Designing a minibinder against an LprI-like protein

The binder covers a helical surface of the lysozyme inhibitor LprI-like N-terminal domain-containing protein from Pseudomonadota, where glycines and hydrophobic side chains lie among charged and polar ones. The structures and outcomes described here are all computed predictions, and none is measured.

Target sequence: MKRSILAAVIAFSVSPVAADSVYDKCIKQSDGTNTAWGQCGGDWLKRADNKLNAAWKKVYGGADGQTKTDLLAEQRLWNSYKESSCNFYANGDWGREGQVLHYPGCRASVIEARTKQLQEYDSFSPGP

Starting binder, 87 residues: QESLEDLLDQFKHQFKDDGTAEEEVAILEKRAKRATKQNLLTILDEAEEIVDRLIARLREEDDSDYNKDYLYFMKAELKYYKRLYRQ

A model of the two together, with the target as the first chain:
């Protein structure tokens, strides 16, 4: 009466969000101190924010009318989500790795996912 | 355990393209070298004021919330060190 279900084991051997290659090199070349890791993380966040801003300006700057209104409303909600994202890693329960590795890496990944989304929105925009 | 000096050195790195903020943090770093434990909390508060001024400036320039996430990371670092030094 018992039926054996053959479960396929799917090994997820890759990160669900691709890490920034400059960040990975920065970590590998660091002396492993929190200061060095923090510098790597902060630099990644700057690059992620700069790319997000560029993608946003392109898609929003090319929009008008109701599309512009709807994009702005969506971006404001996303910004609120982003500002809450990953904060639990920095709440003290996750130690120094939570604070200097997981928090900035998690936040940068959220930003990079949104950047990809905005670039997809923009991919249909006609030229002048 | 890393010191407040080490944190402020990280902040100087993050501010390398903002000479005013970098100079302000360098002054705080020198003070941290000579600080008593009570003065470390004051220095942390002053560092947070520098970060908060930069956040406010960026909000006035652009309400799309870009170029601020490294500053939010710095604020989280300051909160962590305040918890350590209040023990």
């Amino acid at each position: 009466m018992k039926r054996s279900i053959l479960a396929a084991v799917i090994a997820f051997s890759v990160s669900p969000v691709a890490a920034d290659s400059v960040y990975d090199k920065c970590i590998k070349q660091s002396d492993g101190t929190n200061t060095a890791w923090g510098q790597c993380g902060g630099d990644w966040l700057k690059r992620a924010d700069n790319k997000l801003n560029a993608a946003w300006k392109k898609v929003y700057g090319g929009a008008d009318g109701q599309t512009k209104t709807d994009l702005l409303a969506e971006q404001r909600l996303w910004n609120s989500y982003k500002e809450s994202s990953c904060n639990f890693y920095a709440n003290g329960d996750w130690g120094r790795e939570g604070q200097v590795l997981h928090y900035p890496g998690c936040r940068a990944s959220v930003i990079e996912a949104r950047t990809k989304q905005l670039q997809e929105y923009d991919s249909f925009s006609p030229g002048p | 355990q890393e010191s407040l000096e080490d944190l402020l050195d990280q902040f100087k790195h993050q501010f390398k393209d903002d000479g005013t903020a970098e100079e302000e943090v360098a002054i705080l770093e020198k003070r941290a070298k000579r600080a008593t434990k009570q003065n470390l909390l004051t220095i942390l508060d002053e560092a947070e004021e520098i970060v908060d001024r930069l956040i406010a400036r960026l909000r006035e320039e652009d309400d799309s919330d870009y170029n601020k996430d490294y500053l939010y990371f710095m604020k989280a670092e300051l909160k962590y060190y305040k918890r350590l030094y209040r023990q």

At the outset, the binder's first helix lies against target Q39, D43 and K46. Its fourth helix runs from target D49, K82 and R107, over G38, G42, L45 and Y103, to R96 and Q99. Each design makes substitutions in the incumbent, meaning the best binder so far, and is compared with it.

Q: What happens with Y to K at position 70 and A to P at position 76, both in the fourth helix?

A: The design ranks far lower, and the starting binder remains the incumbent. Binder Y70 rests against target K46, and the backbone of A76 hydrogen-bonds to target Q99. The altered binder cannot be placed reliably, so its contacts are unknown. Proline may distort the helix, and lysine may repel target K46.

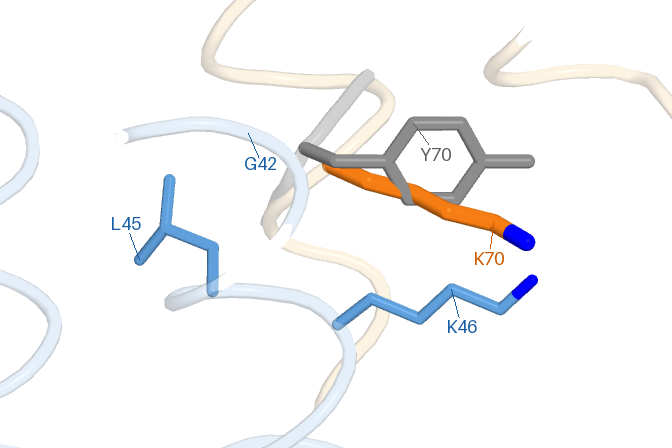
Y to K at binder position 70 is shown near target G42, L45 and K46, with the old side chain gray, the new one orange and target residues blue. Here and below, any dashes link polar atoms that lie close in one sampled model; the description keeps to bonds found in a majority of the models.

Q: What about D to E at loop position 62, with Y to H at position 72 in the fourth helix?

A: This pair is expected to hurt and is dropped. Binder E62 turns a glancing contact with target K57 into a salt bridge. Meanwhile H72 finds no lasting partner, whereas Y72 brushes target E83, Y103 and R107. These contacts do not readily explain the decline.

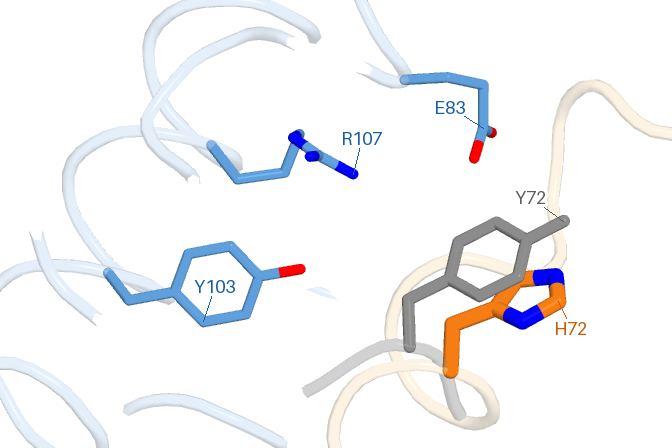
Y to H at binder position 72, with target E83, Y103 and R107.

Q: How does the first helix take Q to Y at position 10 and F to L at position 15?

A: The prediction is about level, so the incumbent stays. Binder Q10 lies against target G38 and Q39, while Y10 contacts and hydrogen-bonds to target Q39 and D43. Binder H13 loses its contacts with those same residues, which may cancel the gain. L15 gives up only a faint touch on target K46.

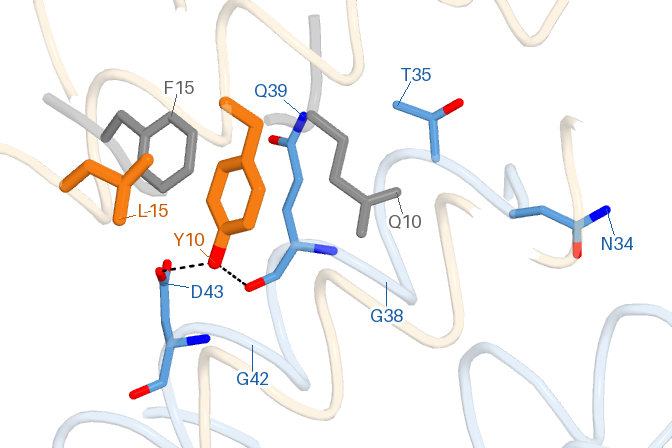
Q to Y at binder position 10 and F to L at position 15, with target G38, Q39, G42 and D43.

Q: What if Q to Y at position 10 comes with A to L at position 76?

A: The modelled interface improves, and this design becomes the incumbent. Binder L76 keeps the backbone hydrogen bond to target Q99 and also reaches target Y103, whose ring suits a longer hydrophobic side chain. Binder Y10 settles against target Q39 and G42, and binder E2 gains a salt bridge to target R96. Leucine is a plausible source of the gain, though neither substitution is tested alone.

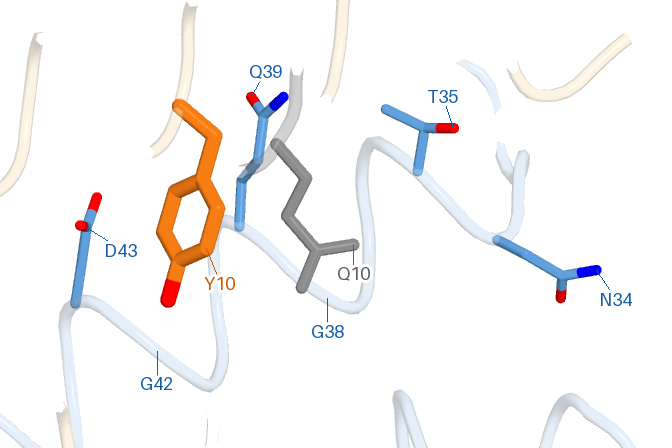
Q to Y at binder position 10, with target G38, Q39, G42 and D43.

Q: What follows from E to K at position 2, near the N-terminus, and E to L at position 77 in the fourth helix?

A: By the model, this design is far less likely to bind, and it is set aside. Both glutamates form salt bridges with target R96, and E77 also hydrogen-bonds to target Q99. Afterwards K2 has no stable contact and L77 only grazes target V100. Removing the arginine's acidic partners is the likely cost.

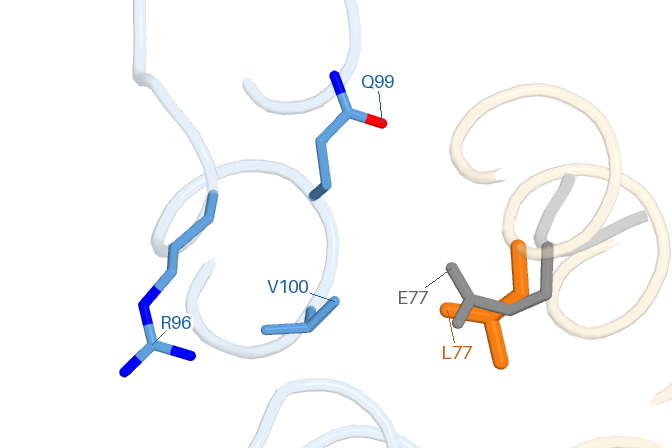
E to L at binder position 77, with target R96, Q99 and V100.

Q: How do F to A at position 73 and E to F at position 77, a helical turn apart, fare?

A: They come out far behind in the prediction and are discarded. Binder F73 covers target G38, G42, L45, Y103 and P104, where the glycines leave room for a ring, and alanine scarcely reaches this patch. The new F77 lies on target G38, Q39 and V100 but cannot pair with R96. A ring at the new position apparently fails to make up for these losses.

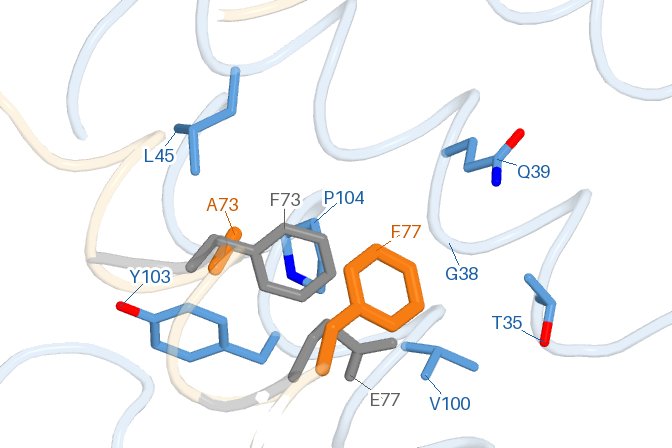
F to A at binder position 73 and E to F at position 77, with target G38, Q39, L45, V100 and Y103.

Q: And L to Q at position 76, with E to D at position 77?

A: The modelled interface deteriorates sharply, leaving the incumbent in place. Binder Q76 still meets target Y103 and D77 still pairs with target R96, but both positions lose their hydrogen bonds to target Q99. Aspartate may be too short to serve both partners, and polar glutamine may suit the aromatic ring less than leucine does.

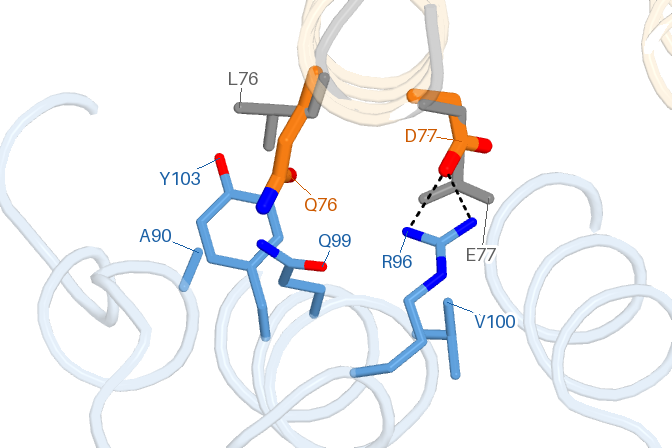
L to Q at binder position 76 and E to D at position 77, with target R96, Q99 and Y103.

Q: What comes of Q to N at position 14 in the first helix and F to E at position 73?

A: The design ranks far lower and is not kept. Binder position 14 trades a hydrogen bond to target D43 for one to target K46. Of the patch that phenylalanine covers, E73 retains only target L45. Lost packing and a charge on a nonpolar surface probably both cost something, although N14 may contribute.

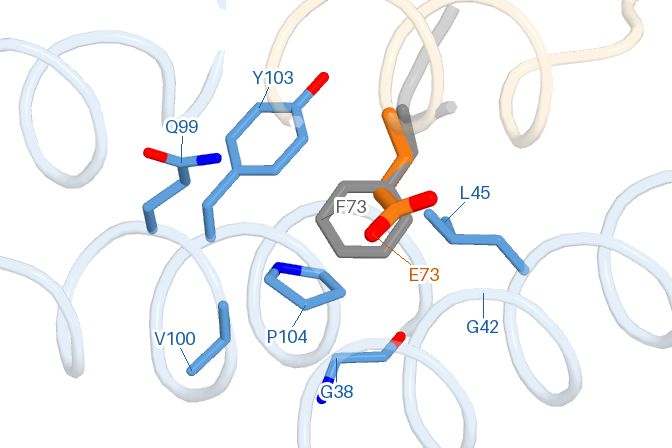
F to E at binder position 73, with target G38, G42, L45, Y103 and P104.

Q: What is the effect of D to N at position 69, early in the fourth helix, and L to A at position 76?

A: Together they are expected to hurt badly, so neither carries forward. Binder D69 forms salt bridges with target K82 and R107, despite sitting close to the target's acidic D49. N69 hydrogen-bonds to these residues but has no charge, and A76 no longer reaches target Y103. Neutral hydrogen bonds may be a poor exchange for salt bridges, though the lost packing could matter too.

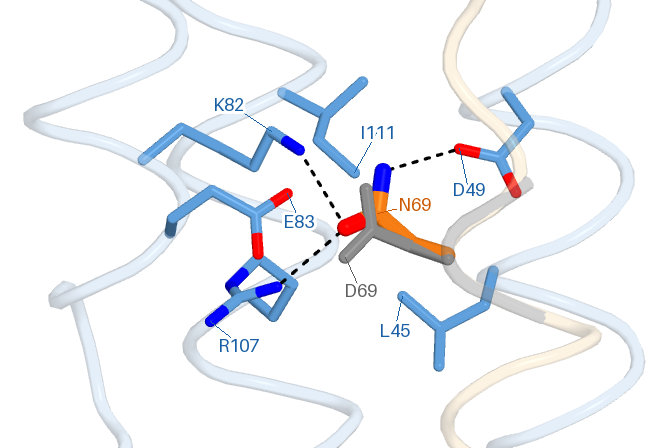
D to N at binder position 69, with target D49, K82, R107 and I111.

Q: Where do F to L at position 73 and E to R at position 77 leave the binder?

A: It falls far behind in the prediction, and the incumbent stands. No dependable bound arrangement emerges, so only the old contacts offer clues. Leucine has less surface than phenylalanine to lay over target L45, Y103 and P104, and arginine puts a positive charge where glutamate pairs with target R96.

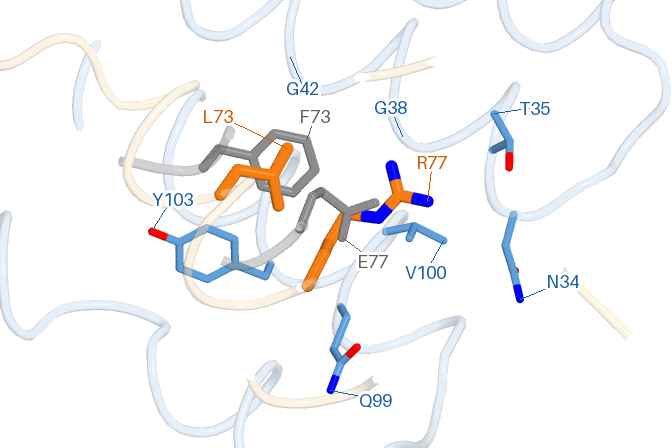
F to L at binder position 73 and E to R at position 77, with target G38, G42, Q99, V100 and Y103.

Q: What about N to A at loop position 67 and Y to W at position 80 in the fourth helix?

A: This design comes out ahead in the prediction and becomes the incumbent, retaining Y10 and L76. Binder A67 keeps asparagine's packing against target D49 and L52 and adds a backbone hydrogen bond to target N53. W80 rests on target R96, as tyrosine does. Elsewhere, binder Y72 engages target E83 and L76 reaches target A90. A smaller residue may let the loop settle, and a broader ring may suit the arginine, but their shares cannot be separated.

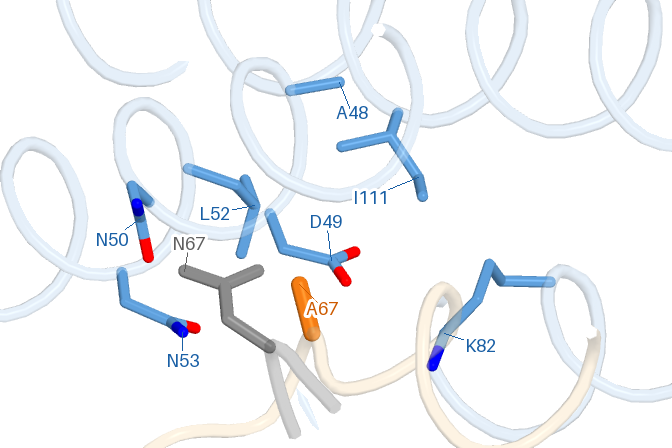
N to A at binder position 67, with target D49, L52 and N53.

Q: How do Q to K at position 38 in the third helix and S to E at loop position 64 fare?

A: The design ranks about the same and is not adopted. Binder position 38 makes no persistent contact with either side chain. S64 skims target W56, whereas E64 leans on target Y60, a peripheral change that seems to matter little.

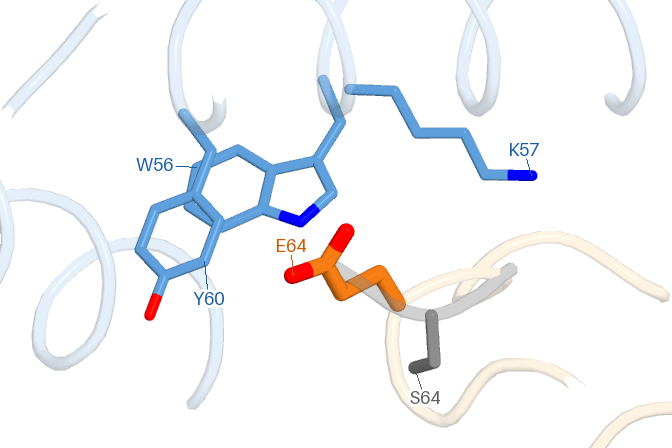
S to E at binder position 64, with target W56, K57 and Y60.

Q: What happens in that loop with D to G at position 65 and A to S at position 67?

A: The binder is about as likely to bind, by the model, so the incumbent stays. Binder D65 only brushes target N53, while the backbone of G65 hydrogen-bonds to target Q75 and N79. S67 keeps the backbone bond to target N53 and adds hydrogen bonds to target D49 and K82. These new bonds may merely offset the cost of shedding water and ordering a more flexible loop.

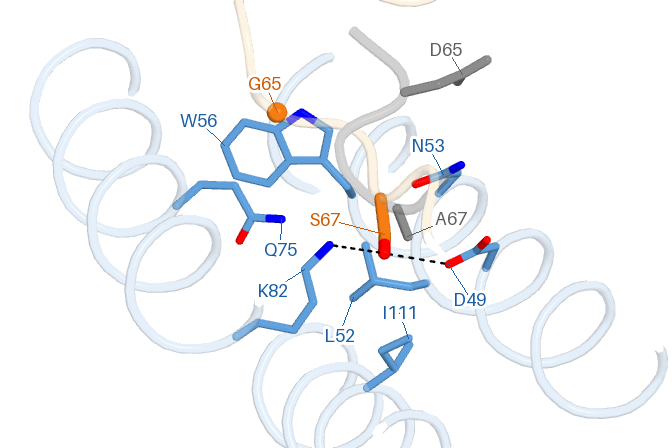
A to S at binder position 67 and D to G at position 65, with target D49, N53, Q75 and K82.

Q: What if D to G at position 65 is paired with D to Q at position 62?

A: The modelled interface holds level, and neither substitution is kept. Both aspartates make only marginal contact. Binder Q62 now hydrogen-bonds to target N53, and the G65 backbone to target N79, but extra polar contacts from this stretch again bring no clear predicted benefit.

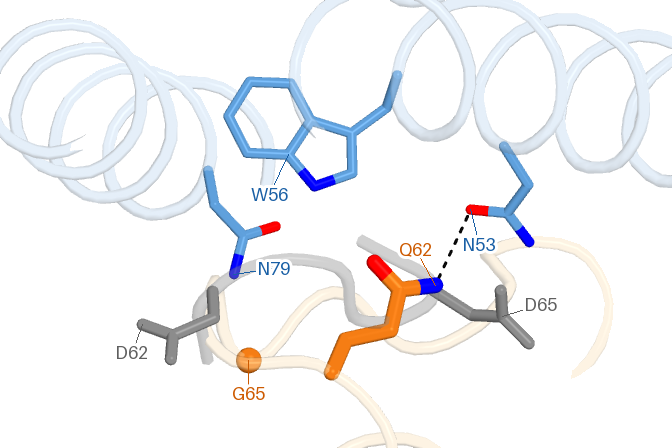
D to G at binder position 65 and D to Q at position 62, with target N53, W56 and N79 and the old binder overlaid on the new pose.

Q: And E to D at position 60 with Y to M at position 66, both loop residues?

A: They are expected neither to help nor to hurt, and the incumbent remains. Binder position 60 has no steady partner either way. Y66 spreads over target W56, Q75, R76 and N79, while M66 keeps the packing on Q75 and N79 and a backbone hydrogen bond to target N53. The aromatic ring therefore appears dispensable.

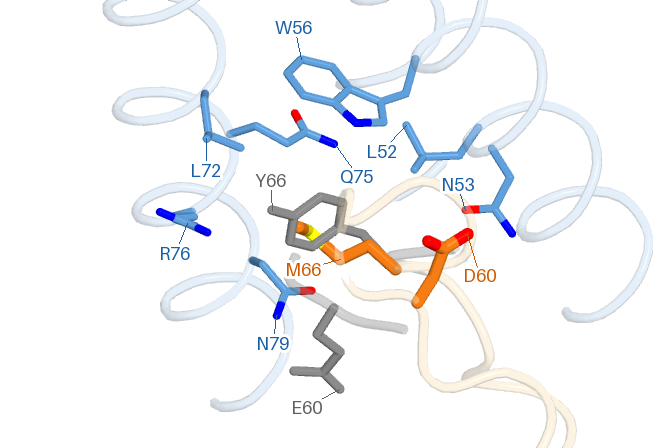
Y to M at binder position 66 and E to D at position 60, with target N53, W56, Q75, R76 and N79.

Q: What results from E to D at position 2 and D to S at position 69?

A: The design is less likely to bind, by the model, and is dropped. Binder D2 preserves the salt bridge to target R96 but lets go of target N34. S69 hydrogen-bonds to target D49, yet loses the salt bridges to target K82 and R107 and the packing on I111. This fits a preference for negative charge at position 69, without isolating it.

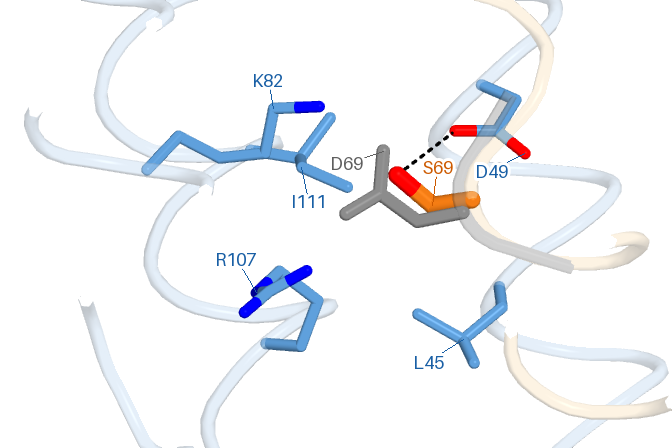
D to S at binder position 69, with target D49, K82, R107 and I111.

Q: How does the binder take D to Q at position 62 and Y to F at position 70?

A: It roughly ties with the incumbent in the prediction and does not replace it. Binder Q62 lacks the aspartate's faint contact with target R76. F70 keeps tyrosine's packing on target L45 and K46 and its backbone bond to D49, and also meets target G42. The ring seems to suffice without the hydroxyl.

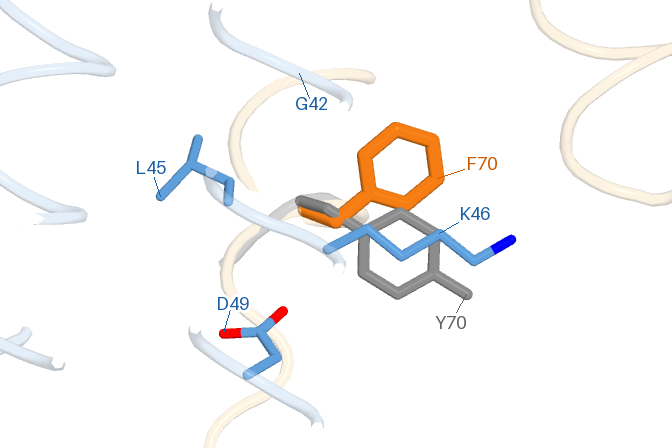
Y to F at binder position 70, with target G42, L45, K46 and D49.

Q: What about D to E at position 69 and E to Q at position 77?

A: The modelled interface deteriorates, so the incumbent stays. Binder E69 maintains the salt bridges to target K82 and R107. Q77, however, loses the links to target R96 and Q99 and merely grazes G38, while binder E2 also loses its salt bridge to R96. The missing charge at position 77 is the likelier cause, though the longer side chain at 69 could play a part.

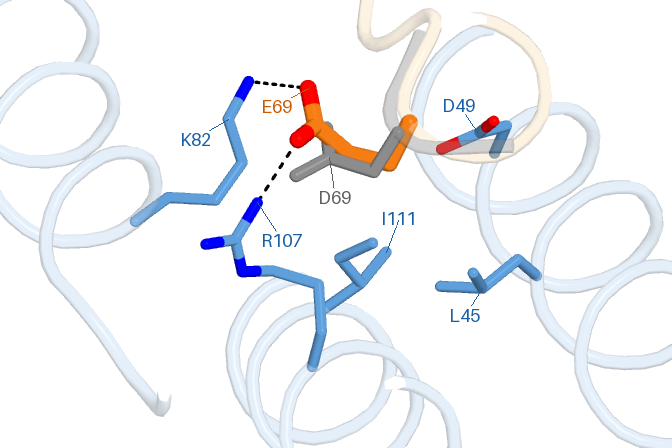
D to E at binder position 69, with target D49, K82, R107 and I111.

Q: What comes of Q to M at position 14 with A to S at position 67?

A: This design ranks lower and is not kept. Binder M14 lies against target D43 and K46 but cannot supply glutamine's hydrogen bond to D43. S67 again bonds to target D49 and K82, and binder Y72 parts from target E83. Since serine is tolerated alongside G65, suspicion falls on the nonpolar methionine beside an acid, but the different pairings leave this uncertain.

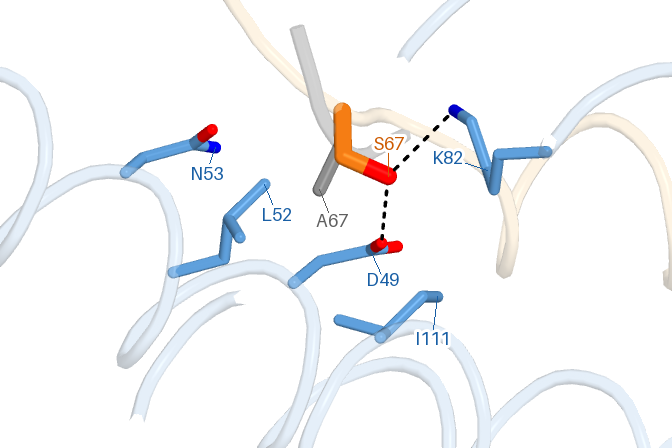
A to S at binder position 67, with target D49, L52, N53 and K82.

The best design overall carries Q to Y at position 10, N to A at position 67, A to L at position 76 and Y to W at position 80. It ranks far higher than the starting binder, and its interface is predicted with confidence.

Final sequence: QESLEDLLDYFKHQFKDDGTAEEEVAILEKRAKRATKQNLLTILDEAEEIVDRLIARLREEDDSDYAKDYLYFMKLELKWYKRLYRQ

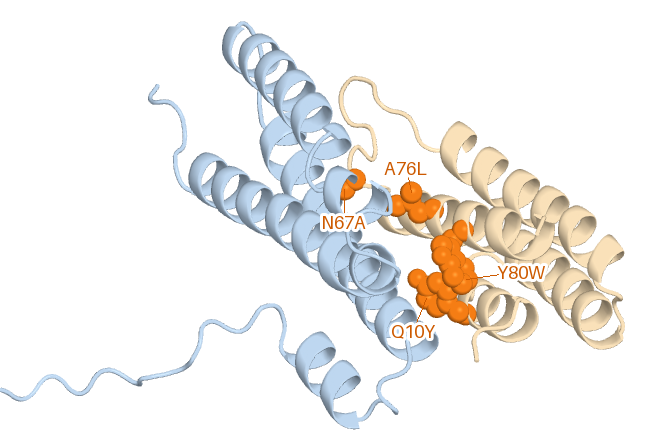
The whole final complex, with the target pale blue, the binder pale orange and the side chains that differ from the start as orange spheres.

The predictions favor a binder whose fourth helix places a hydrophobic center between acidic anchors. In the center, binder F73 covers the patch around target G38, G42, L45, V100, Y103 and P104, with L76 against target A90 and Y103, and tyrosine or phenylalanine at position 70 against target L45 and K46. On one side, binder D69 pairs with target K82 and R107. On the other, binder E77 reaches target R96 and Q99, joined at the arginine by binder E2 and W80.

Around this core, the favored design has alanine at position 67 against target D49 and L52, tyrosine at 10 on target Q39, and hydrogen-bonding side chains at 13 and 14 facing target D43. Binder positions 38, 60 and 64 to 66 accept the substitutions tried with little predicted effect.

Because the substitutions come in pairs, advice on single positions is an inference. With that limit, the predictions argue against neutralizing binder position 69, shrinking or charging 73, putting proline or a small or polar residue at 76, and replacing the glutamate at 77, even with aspartate. They also disfavor positive charges facing target K46 or R96.